# Fitting an antibody to a charged face of a DUF721 protein

The site on this DUF721 domain-containing protein, from the unclassified Parcubacteria group, mixes basic, acidic and nonpolar side chains across helix, strand and loop. Covering such a surface strips water from charged groups, so a binder has to repay that cost while fitting an uneven shape.

Target sequence: MLRSLTPDLNRLIRRLNLFEKIEERRVLKKTEAVLAELAGADRISSLKVRPLSCKKGVLLIWCEDSSTAHYLKSNEGRIKNAARVERVRYIS

Starting antibody Fv: VH: EVQLVESGGGLIQPGGSLRLSCVVSGFTVSRYFMSWIRQAPGKGLEWVSVIRSGDRTDYADSVKGRFTISRDSSQNTLYLQMNSLRAEDTAVYYCARKYFNKIAWGQGTLVTVSS VL: DIQMTQSPSPLSASVGDRVTITCQASQDIVFYLNWYQQKPGKAPKLLIHDADTLEAGVPSRFSGSGSGTDFTFTISSLQPEDIATYYCQQSLSIRVTFGGGTKVEIK

In silico complex, binder last:
Amino acid sequence: MLRSLTPDLNRLIRRLNLFEKIEERRVLKKTEAVLAELAGADRISSLKVRPLSCKKGVLLIWCEDSSTAHYLKSNEGRIKNAARVERVRYIS
Amino acid sequence: EVQLVESGGGLIQPGGSLRLSCVVSGFTVSRYFMSWIRQAPGKGLEWVSVIRSGDRTDYADSVKGRFTISRDSSQNTLYLQMNSLRAEDTAVYYCARKYFNKIAWGQGTLVTVSS
Amino acid sequence: DIQMTQSPSPLSASVGDRVTITCQASQDIVFYLNWYQQKPGKAPKLLIHDADTLEAGVPSRFSGSGSGTDFTFTISSLQPEDIATYYCQQSLSIRVTFGGGTKVEIK
């Protein structure tokens, strides 16, 4: 019966979603730490950047302007290594 | 050590003007996003204005067109010019530095707008 | 603007009680939420940043949790010195906004 299978499927989906949320939080926290290091080393304003999400291995970072996005892209290797992600996308 | 010290508050009649100052030490005022946040007596905290990179500014709707945020790097000072003051502008005004997710606060200066 | 809805307000509890304050954002703010304590005549004091990270020197009876739109602040065992007003604040936007505050009183 579809009703009896739906609760089991929903429980599995909730467990998978919880795992993804925990992993996303880890990625965003690591990204924030790297961005703080980059701001301290070369730039003064960390408010120009905000890690927003990590879905399906894609780390999304908001940038206030294109010069900030270019700076982060030139340091993308450090971001990828620290957060252990394969792709980073920059939006404004 | 980071310090923010506000001054310039006082009693003013509606329609009047005041300029608040915030002298900062332990950091350079132009290198951080700086904000004014206010608290009416017995009420909650309300963001007023921010000045950020390139001296770009933003304001709460309640003060837009009447208040102007600015800063002077040579004196390491943040300002809030308040014009056309209203009774509802009565509050303690805090100078604040935003760095990532943290805010450093000054002690506040009281502005009272009453007839 | 991102509206922050905080409850309860006010709150009365006994010494030793677990106190829970909730904060709801009008949109997803990830985990970019701070909790402040404010005592009369004082500036707000940051207790927790990024939803769950305790500031240095803050007693371990204070904690925070949540992500997205729903956040919780807890005092595990209320002490007399915890009488204050508590505020949540979103820090996702440069236009920061605050919850309405929760005044915590001892019965």
């Amino acid at each position: 019966m579809l009703r009896s299978l739906t609760p089991d499927l929903n429980r599995l989906i909730r467990r998978l979603n919880l795992f993804e949320k925990i992993e996303e939080r880890r990625v965003l926290k690591k990204t924030e730490a790297v961005l703080a290091e980059l701001a301290g080393a070369d730039r003064i304003s960390s408010l120009k950047v905000r890690p927003l999400s990590c879905k399906k291995g894609v780390l999304l970072i908001w940038c206030e302007d294109s010069s900030t996005a270019h700076y982060l892209k030139s340091n993308e290797g450090r971001i990828k290594n620290a957060a252990r992600v394969e792709r980073v996308r920059y939006i404004s | 050590e980071v310090q923010l010290v506000e001054s310039g508050g006082g009693l003013i009649q509606p329609g009047g003007s005041l300029r608040l100052s915030c002298v900062v030490s332990g950091f350079t005022v132009s290198r951080y996003f700086m904000s004014w946040i206010r608290q009416a007596p017995g009420k909650g905290l309300e963001w007023v204005s921010v000045i950020r990179s390139g001296d770009r500014t933003d304001y709460a709707d309640s003060v837009k067109g009447r208040f102007t945020i600015s800063r002077d790097s040579s004196q390491n000072t943040l300002y809030l010019q308040m014009n056309s003051l209203r009774a509802e502008d009565t509050a303690v005004y805090y100078c604040a530095r935003k760095y990532f997710n943290k805010i450093a606060w000054g002690q506040g200066t009281l502005v009272t707008v009453s007839s | 603007d991102i509206q922050m809805t905080q409850s309860p307000s006010p709150l009365s509890a006994s010494v030793g009680d677990r106190v829970t304050i909730t904060c709801q954002a009008s949109q997803d703010i990830v985990f970019y939420l701070n909790w402040y304590q404010q005592k009369p005549g004082k500036a707000p004091k940051l207790l927790i940043h990024d939803a769950d990270t305790l500031e240095a020197g803050v007693p371990s009876r204070f904690s925070g949790s949540g992500s997205g739109t729903d956040f919780t602040f807890t005092i595990s065992s209320l002490q007399p010195e915890d009488i204050a007003t508590y505020y949540c604040q979103q820090s996702l936007s440069i236009r920061v906004t605050f919850g309405g505050g929760t005044k915590v009183e001892i019965k």

All structures and outcomes here are a model's predictions, plausible but untested by experiment. HC and LC mark the antibody's heavy and light chains, each numbered sequentially. Every mutant is made from, and compared with, the incumbent, meaning the best design so far. The first incumbent is the starting Fv, which has no reliable placement on the target.

## 1. What does LC D52T do in CDR-L2?

Result: Predicted binding is weaker. Threonine removes a negative charge and adds a branch near the backbone. Neither version settles convincingly on the target, so contacts cannot explain the loss. The starting design stays.

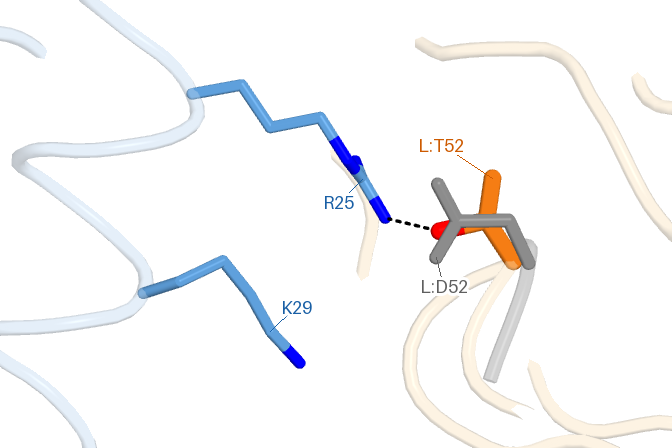
LC D52T is shown with target R25 and K29, with the old side chain gray, the new one orange and target residues blue. Each close-up shows one of several predicted models, with close polar atoms joined by dashes; only those that persist from model to model count as bonds in the text.

## 2. How does LC F31Y fare in CDR-L1?

Result: This mutant has weaker predicted binding and is dropped. Tyrosine keeps the aromatic ring and adds a hydroxyl, but with both placements uncertain, there is no telling what that hydroxyl meets.

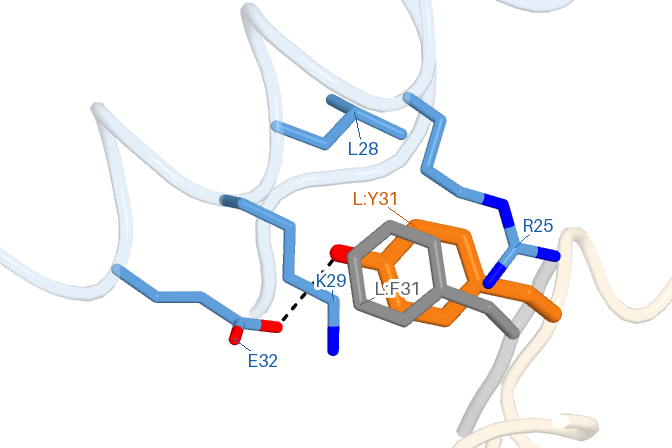
LC F31Y appears with target R25, L28, K29 and E32.

## 3. What comes of HC S53W + LC D52Y?

Result: The pair weakens predicted binding and is discarded. It puts large aromatic groups into CDR-H2 and CDR-L2 while removing a negative charge. No dependable pose emerges, and neither replacement can be blamed individually.

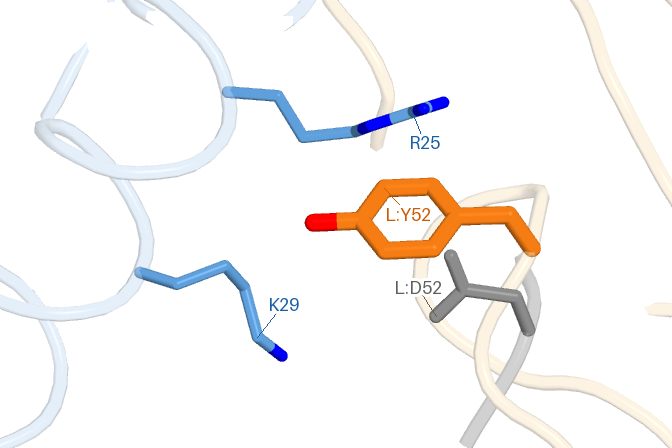
LC D52Y is drawn with target R25 and K29.

## 4. What happens with LC S91Q in CDR-L3?

Result: Predicted binding is stronger, and this mutant becomes the incumbent. The antibody now takes a defined position, with the backbone of LC Q91 hydrogen bonding to target R50. Since that bond does not use the side chain, glutamine may help indirectly, perhaps by shaping the loop.

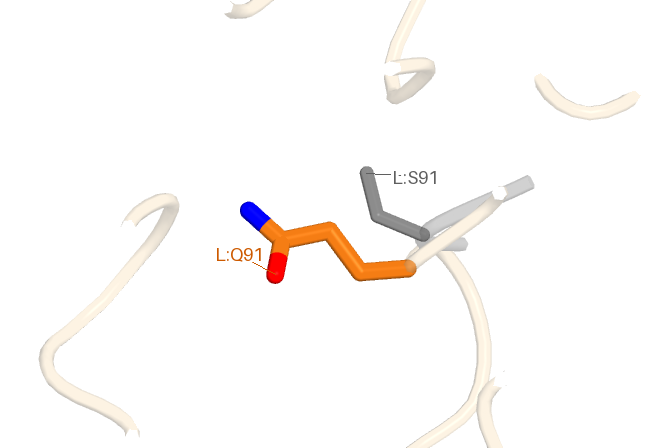
LC S91Q is shown with no target residue near enough to draw.

## 5. What is the effect of HC F33Y in CDR-H1?

Result: Predicted binding is about the same. HC F33 rests against target S46 and K48, and its backbone hydrogen bonds to that serine. Tyrosine gives up these contacts for a hydrogen bond to target E64, apparently an even trade. The incumbent stays.

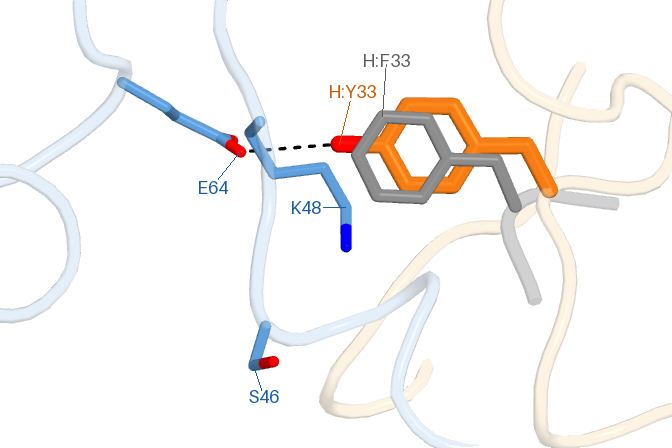
HC F33Y appears with target S46, K48 and E64.

## 6. How does HC N101V fare in CDR-H3?

Result: There is little change in predicted binding, and the mutant is set aside. Asparagine hydrogen bonds to target E32, whereas nonpolar valine only grazes it. That bond may be worth little here, as often happens when water can substitute.

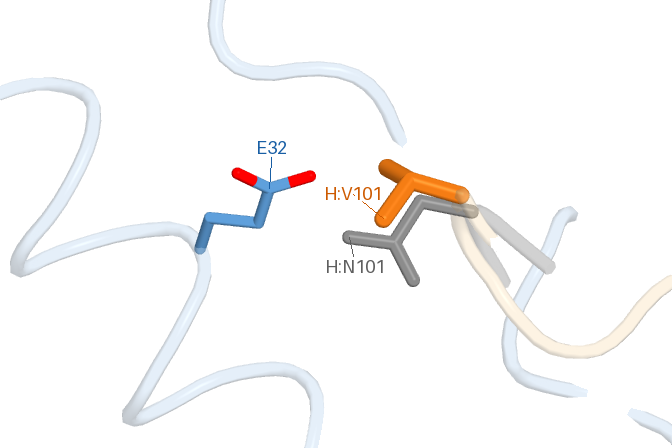
HC N101V is drawn with target E32.

## 7. What does HC Y32K do in CDR-H1?

Result: Predicted binding holds roughly level. Tyrosine brushes target S45 and S46, while lysine brushes target D42 without forming a salt bridge. The hydrogen bond from HC N101 to target E32 also disappears, again at no evident net cost. The incumbent keeps its tyrosine.

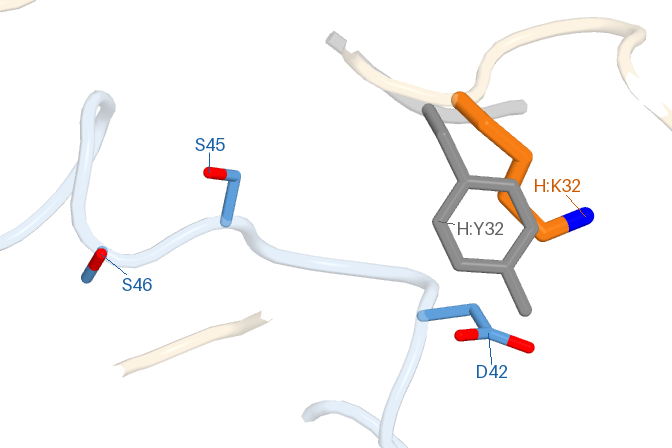
HC Y32K is shown with target D42, S45 and S46.

## 8. What happens when HC F33Y + HC N101V are combined?

Result: Together they leave predicted binding essentially unchanged. HC Y33 lies against target L47 and hydrogen bonds to target E64, replacing the contacts with target S46 and K48. HC V101 leans on target E32 where asparagine offers a hydrogen bond. The exchanges seem to balance, and the incumbent stands.

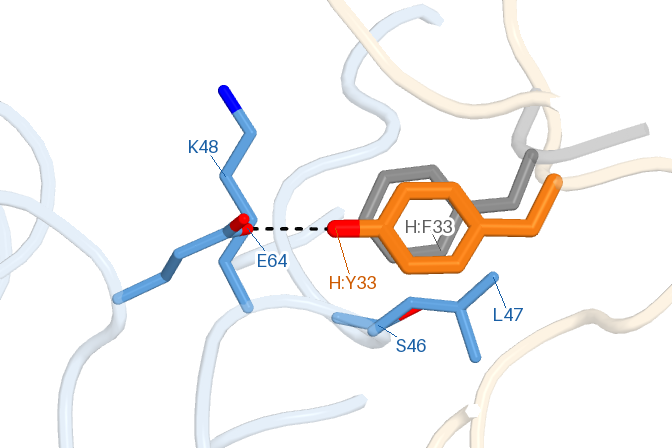
HC F33Y appears with target S46, L47, K48 and E64.

## 9. How does the shorter amide of LC Q91N compare?

Result: The two have similar predicted binding, so glutamine stays. Both residues hydrogen bond to target R50 through the backbone, which may explain why losing a methylene from the side chain matters so little.

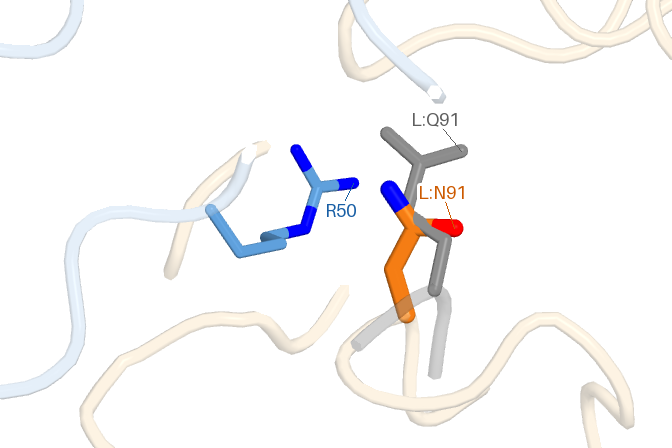
LC Q91N is drawn with target R50.

## 10. What comes of HC V29I + HC F33Y?

Result: Predicted binding hardly moves, and the pair is not kept. HC position 29, in CDR-H1, makes no lasting target contact as either valine or isoleucine. HC Y33 retains the contact with target K48 but loses those with target S46.

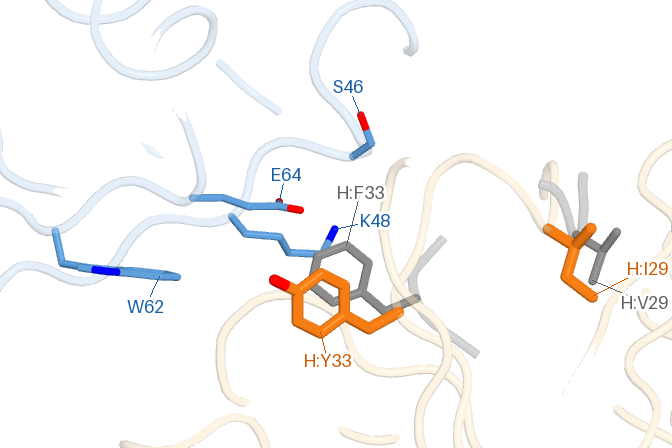
HC V29I + HC F33Y are shown with target S46, K48, W62 and E64.

## 11. What does the charge reversal HC K98E do in CDR-H3?

Result: It strengthens predicted binding and is carried forward. Lysine holds a positive charge close to target R50, whereas glutamate forms salt bridges with target K48 and R50. Turning repulsion into attraction is the likely reason for the gain. HC F33 also comes to rest against target E64.

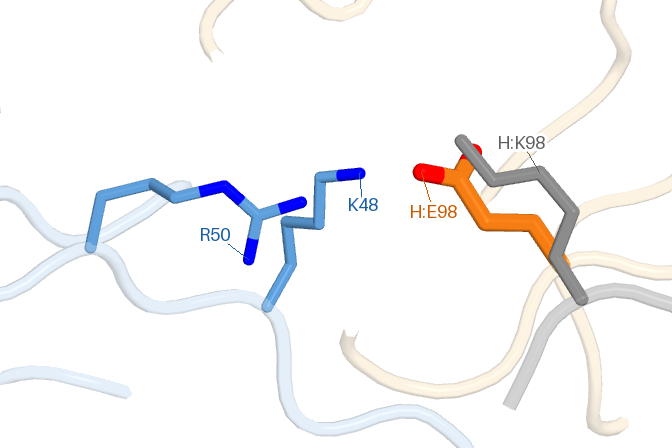
HC K98E appears with target K48 and R50.

## 12. What is the effect of LC A51V in CDR-L2?

Result: Binding is predicted to be weaker, so alanine stays. Either residue makes only glancing contact with target R25, but the mutant loses a hydrogen bond elsewhere, between HC N101 and target R50. The bulkier valine may shift the loops, though its own contacts do not explain the loss.

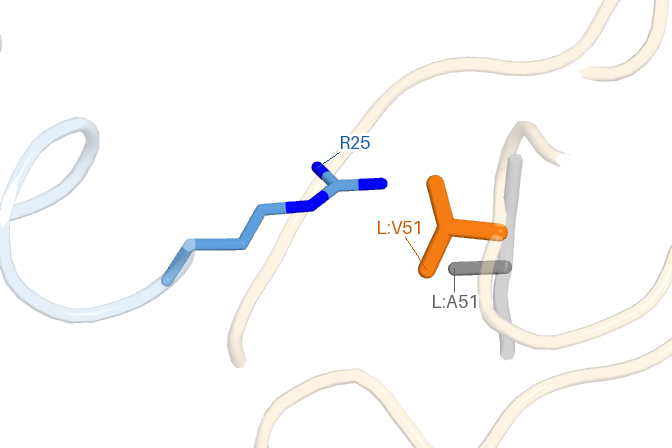
LC A51V is drawn with target R25.

## 13. How does the longer acid of LC D52E compare?

Result: Glutamate gives weaker predicted binding and is rejected. Both acids form salt bridges with target R25 and K29, and glutamate also lies along that lysine, so the contacts offer no clear cause. With threonine also faring worse, this position may favor aspartate's particular combination of charge and short reach.

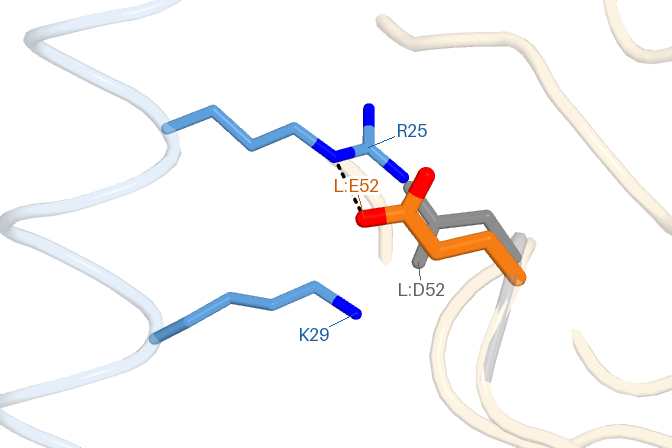
LC D52E is shown with target R25 and K29.

## 14. What does the charge reversal HC R52E do in CDR-H2?

Result: Predicted binding is far weaker. Arginine forms a salt bridge with target E64, whereas glutamate confronts it with another negative charge. HC R56 also loses its salt bridges to target E64 and D65, suggesting that repulsion unsettles the loop's hold on this acidic patch. Arginine is retained.

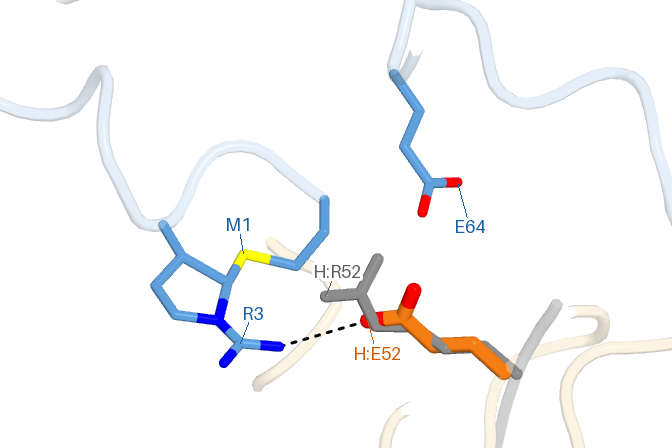
HC R52E is shown with target M1, R3 and E64, with the old binder laid onto the new pose.

## 15. How does HC F33Y + HC N101V fare on the present incumbent?

Result: Predicted binding is stronger, and both replacements are adopted. HC Y33 keeps phenylalanine's contacts with target K48 and E64, adds one with target S46, and hydrogen bonds to target E64. HC V101 sits against target E32, giving up asparagine's hydrogen bonds to target E32 and R50. LC L92 gains contact with target R50.

This design differs from mutant 8 only by HC K98E, so the pair's value appears to depend on that glutamate. How the benefit divides between the two replacements is unresolved.

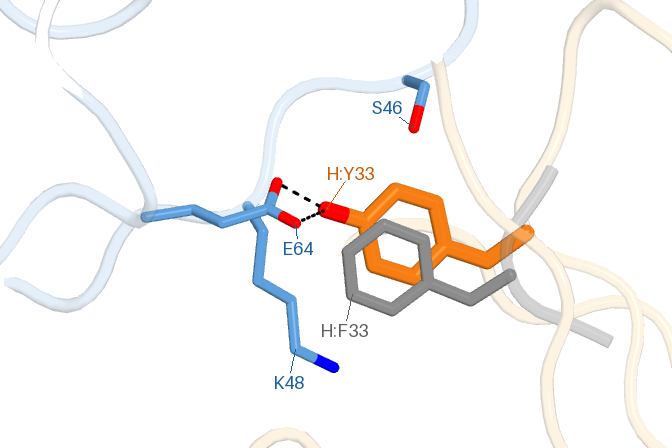
HC F33Y appears with target S46, K48 and E64.

## 16. What happens with HC F100V + LC L92E?

Result: Predicted binding becomes much weaker, and the incumbent stays. HC F100, in CDR-H3, nestles against target L35, A36, A39 and L47, with its backbone hydrogen bonded to target R50. LC L92, in CDR-L3, touches that same arginine. The mutant has no trustworthy pose at all. Valine may be too small for the nonpolar patch, but the new glutamate could also be responsible.

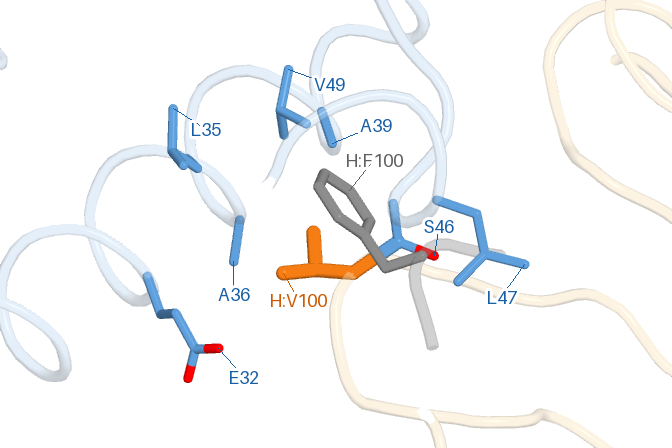
HC F100V is drawn with target E32, L35, A36, A39, S46, L47 and V49.

## 17. What comes of HC D55G + LC I94V?

Result: Predicted binding is much as before, and the pair is set aside. HC position 55, in CDR-H2, has no persistent target contact in either form. In CDR-L3, LC I94 touches target W62, while valine touches target K48 instead. HC R56 loses its salt bridge to target D65.

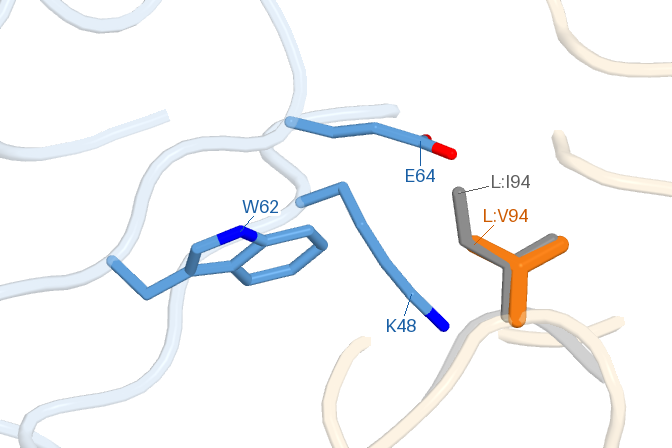
LC I94V appears with target K48, W62 and E64.

## 18. What does LC S93G + LC I94V do in CDR-L3?

Result: The mutant shows stronger predicted binding and becomes the incumbent. LC S93 makes no lasting target contact, but the glycine backbone hydrogen bonds to target K48. LC V94 preserves the contact with target W62, and LC L92 trades its packing against target R50 for a backbone hydrogen bond to it. Glycine's flexibility may let the loop present its backbone better, although neither replacement is tested alone.

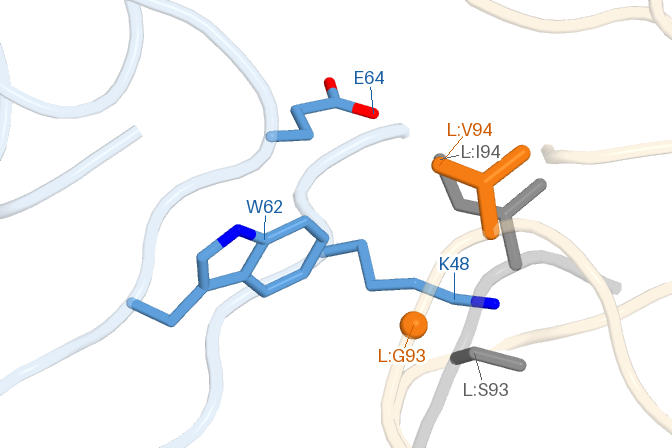
LC S93G + LC I94V are shown with target K48, W62 and E64.

## Which design comes out best?

Mutant 18 does, with far stronger predicted binding than the start and a confidently modelled interface. It carries HC F33Y + HC K98E + HC N101V + LC S91Q + LC S93G + LC I94V.

Final sequence: VH: EVQLVESGGGLIQPGGSLRLSCVVSGFTVSRYYMSWIRQAPGKGLEWVSVIRSGDRTDYADSVKGRFTISRDSSQNTLYLQMNSLRAEDTAVYYCAREYFVKIAWGQGTLVTVSS VL: DIQMTQSPSPLSASVGDRVTITCQASQDIVFYLNWYQQKPGKAPKLLIHDADTLEAGVPSRFSGSGSGTDFTFTISSLQPEDIATYYCQQQLGVRVTFGGGTKVEIK

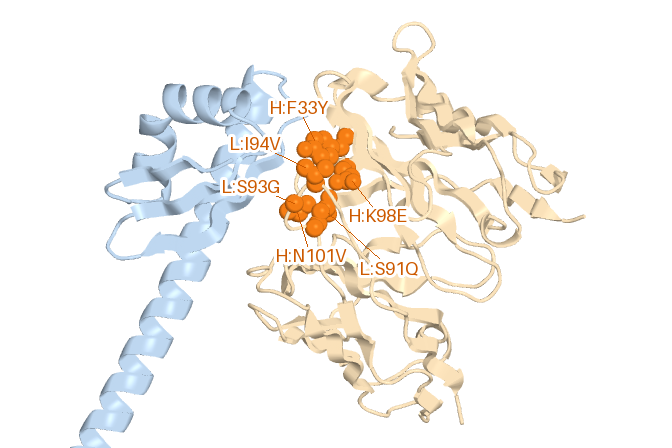
The whole final complex shows the target in pale blue and the binder in pale orange, with side chains that differ from the start as orange spheres.

## What does this target want from a binder?

The predictions favor charge matched patch by patch. Target E64 and D65 suit arginines, supplied by HC R52 and HC R56, while HC Y33 and HC S53 add hydrogen bonds to the glutamate. The basic patches suit acids: HC E98 pairs with target K48 in the final model, and the short LC D52 pairs with target R25 and K29. Target K48 and R50 also bond to the backbone of LC positions 91 to 93, where the favored loop has an amide side chain at 91 and glycine at 93 alongside valine at 94.

Aromatic and aliphatic groups supply much of the modelled packing. HC F100 covers target L35, A36 and A39, and LC F31 lies along target R25, L28 and K29. LC Y32 meets target R50 and P51, and LC V94 rests on target W62.

The predictions argue against an acid at HC 52, a lysine at HC 98, extra bulk at LC 51 or LC 52, and shrinking HC F100 while making LC 92 acidic. They also favor revisiting neutral replacements once a nearby charge conflict is resolved.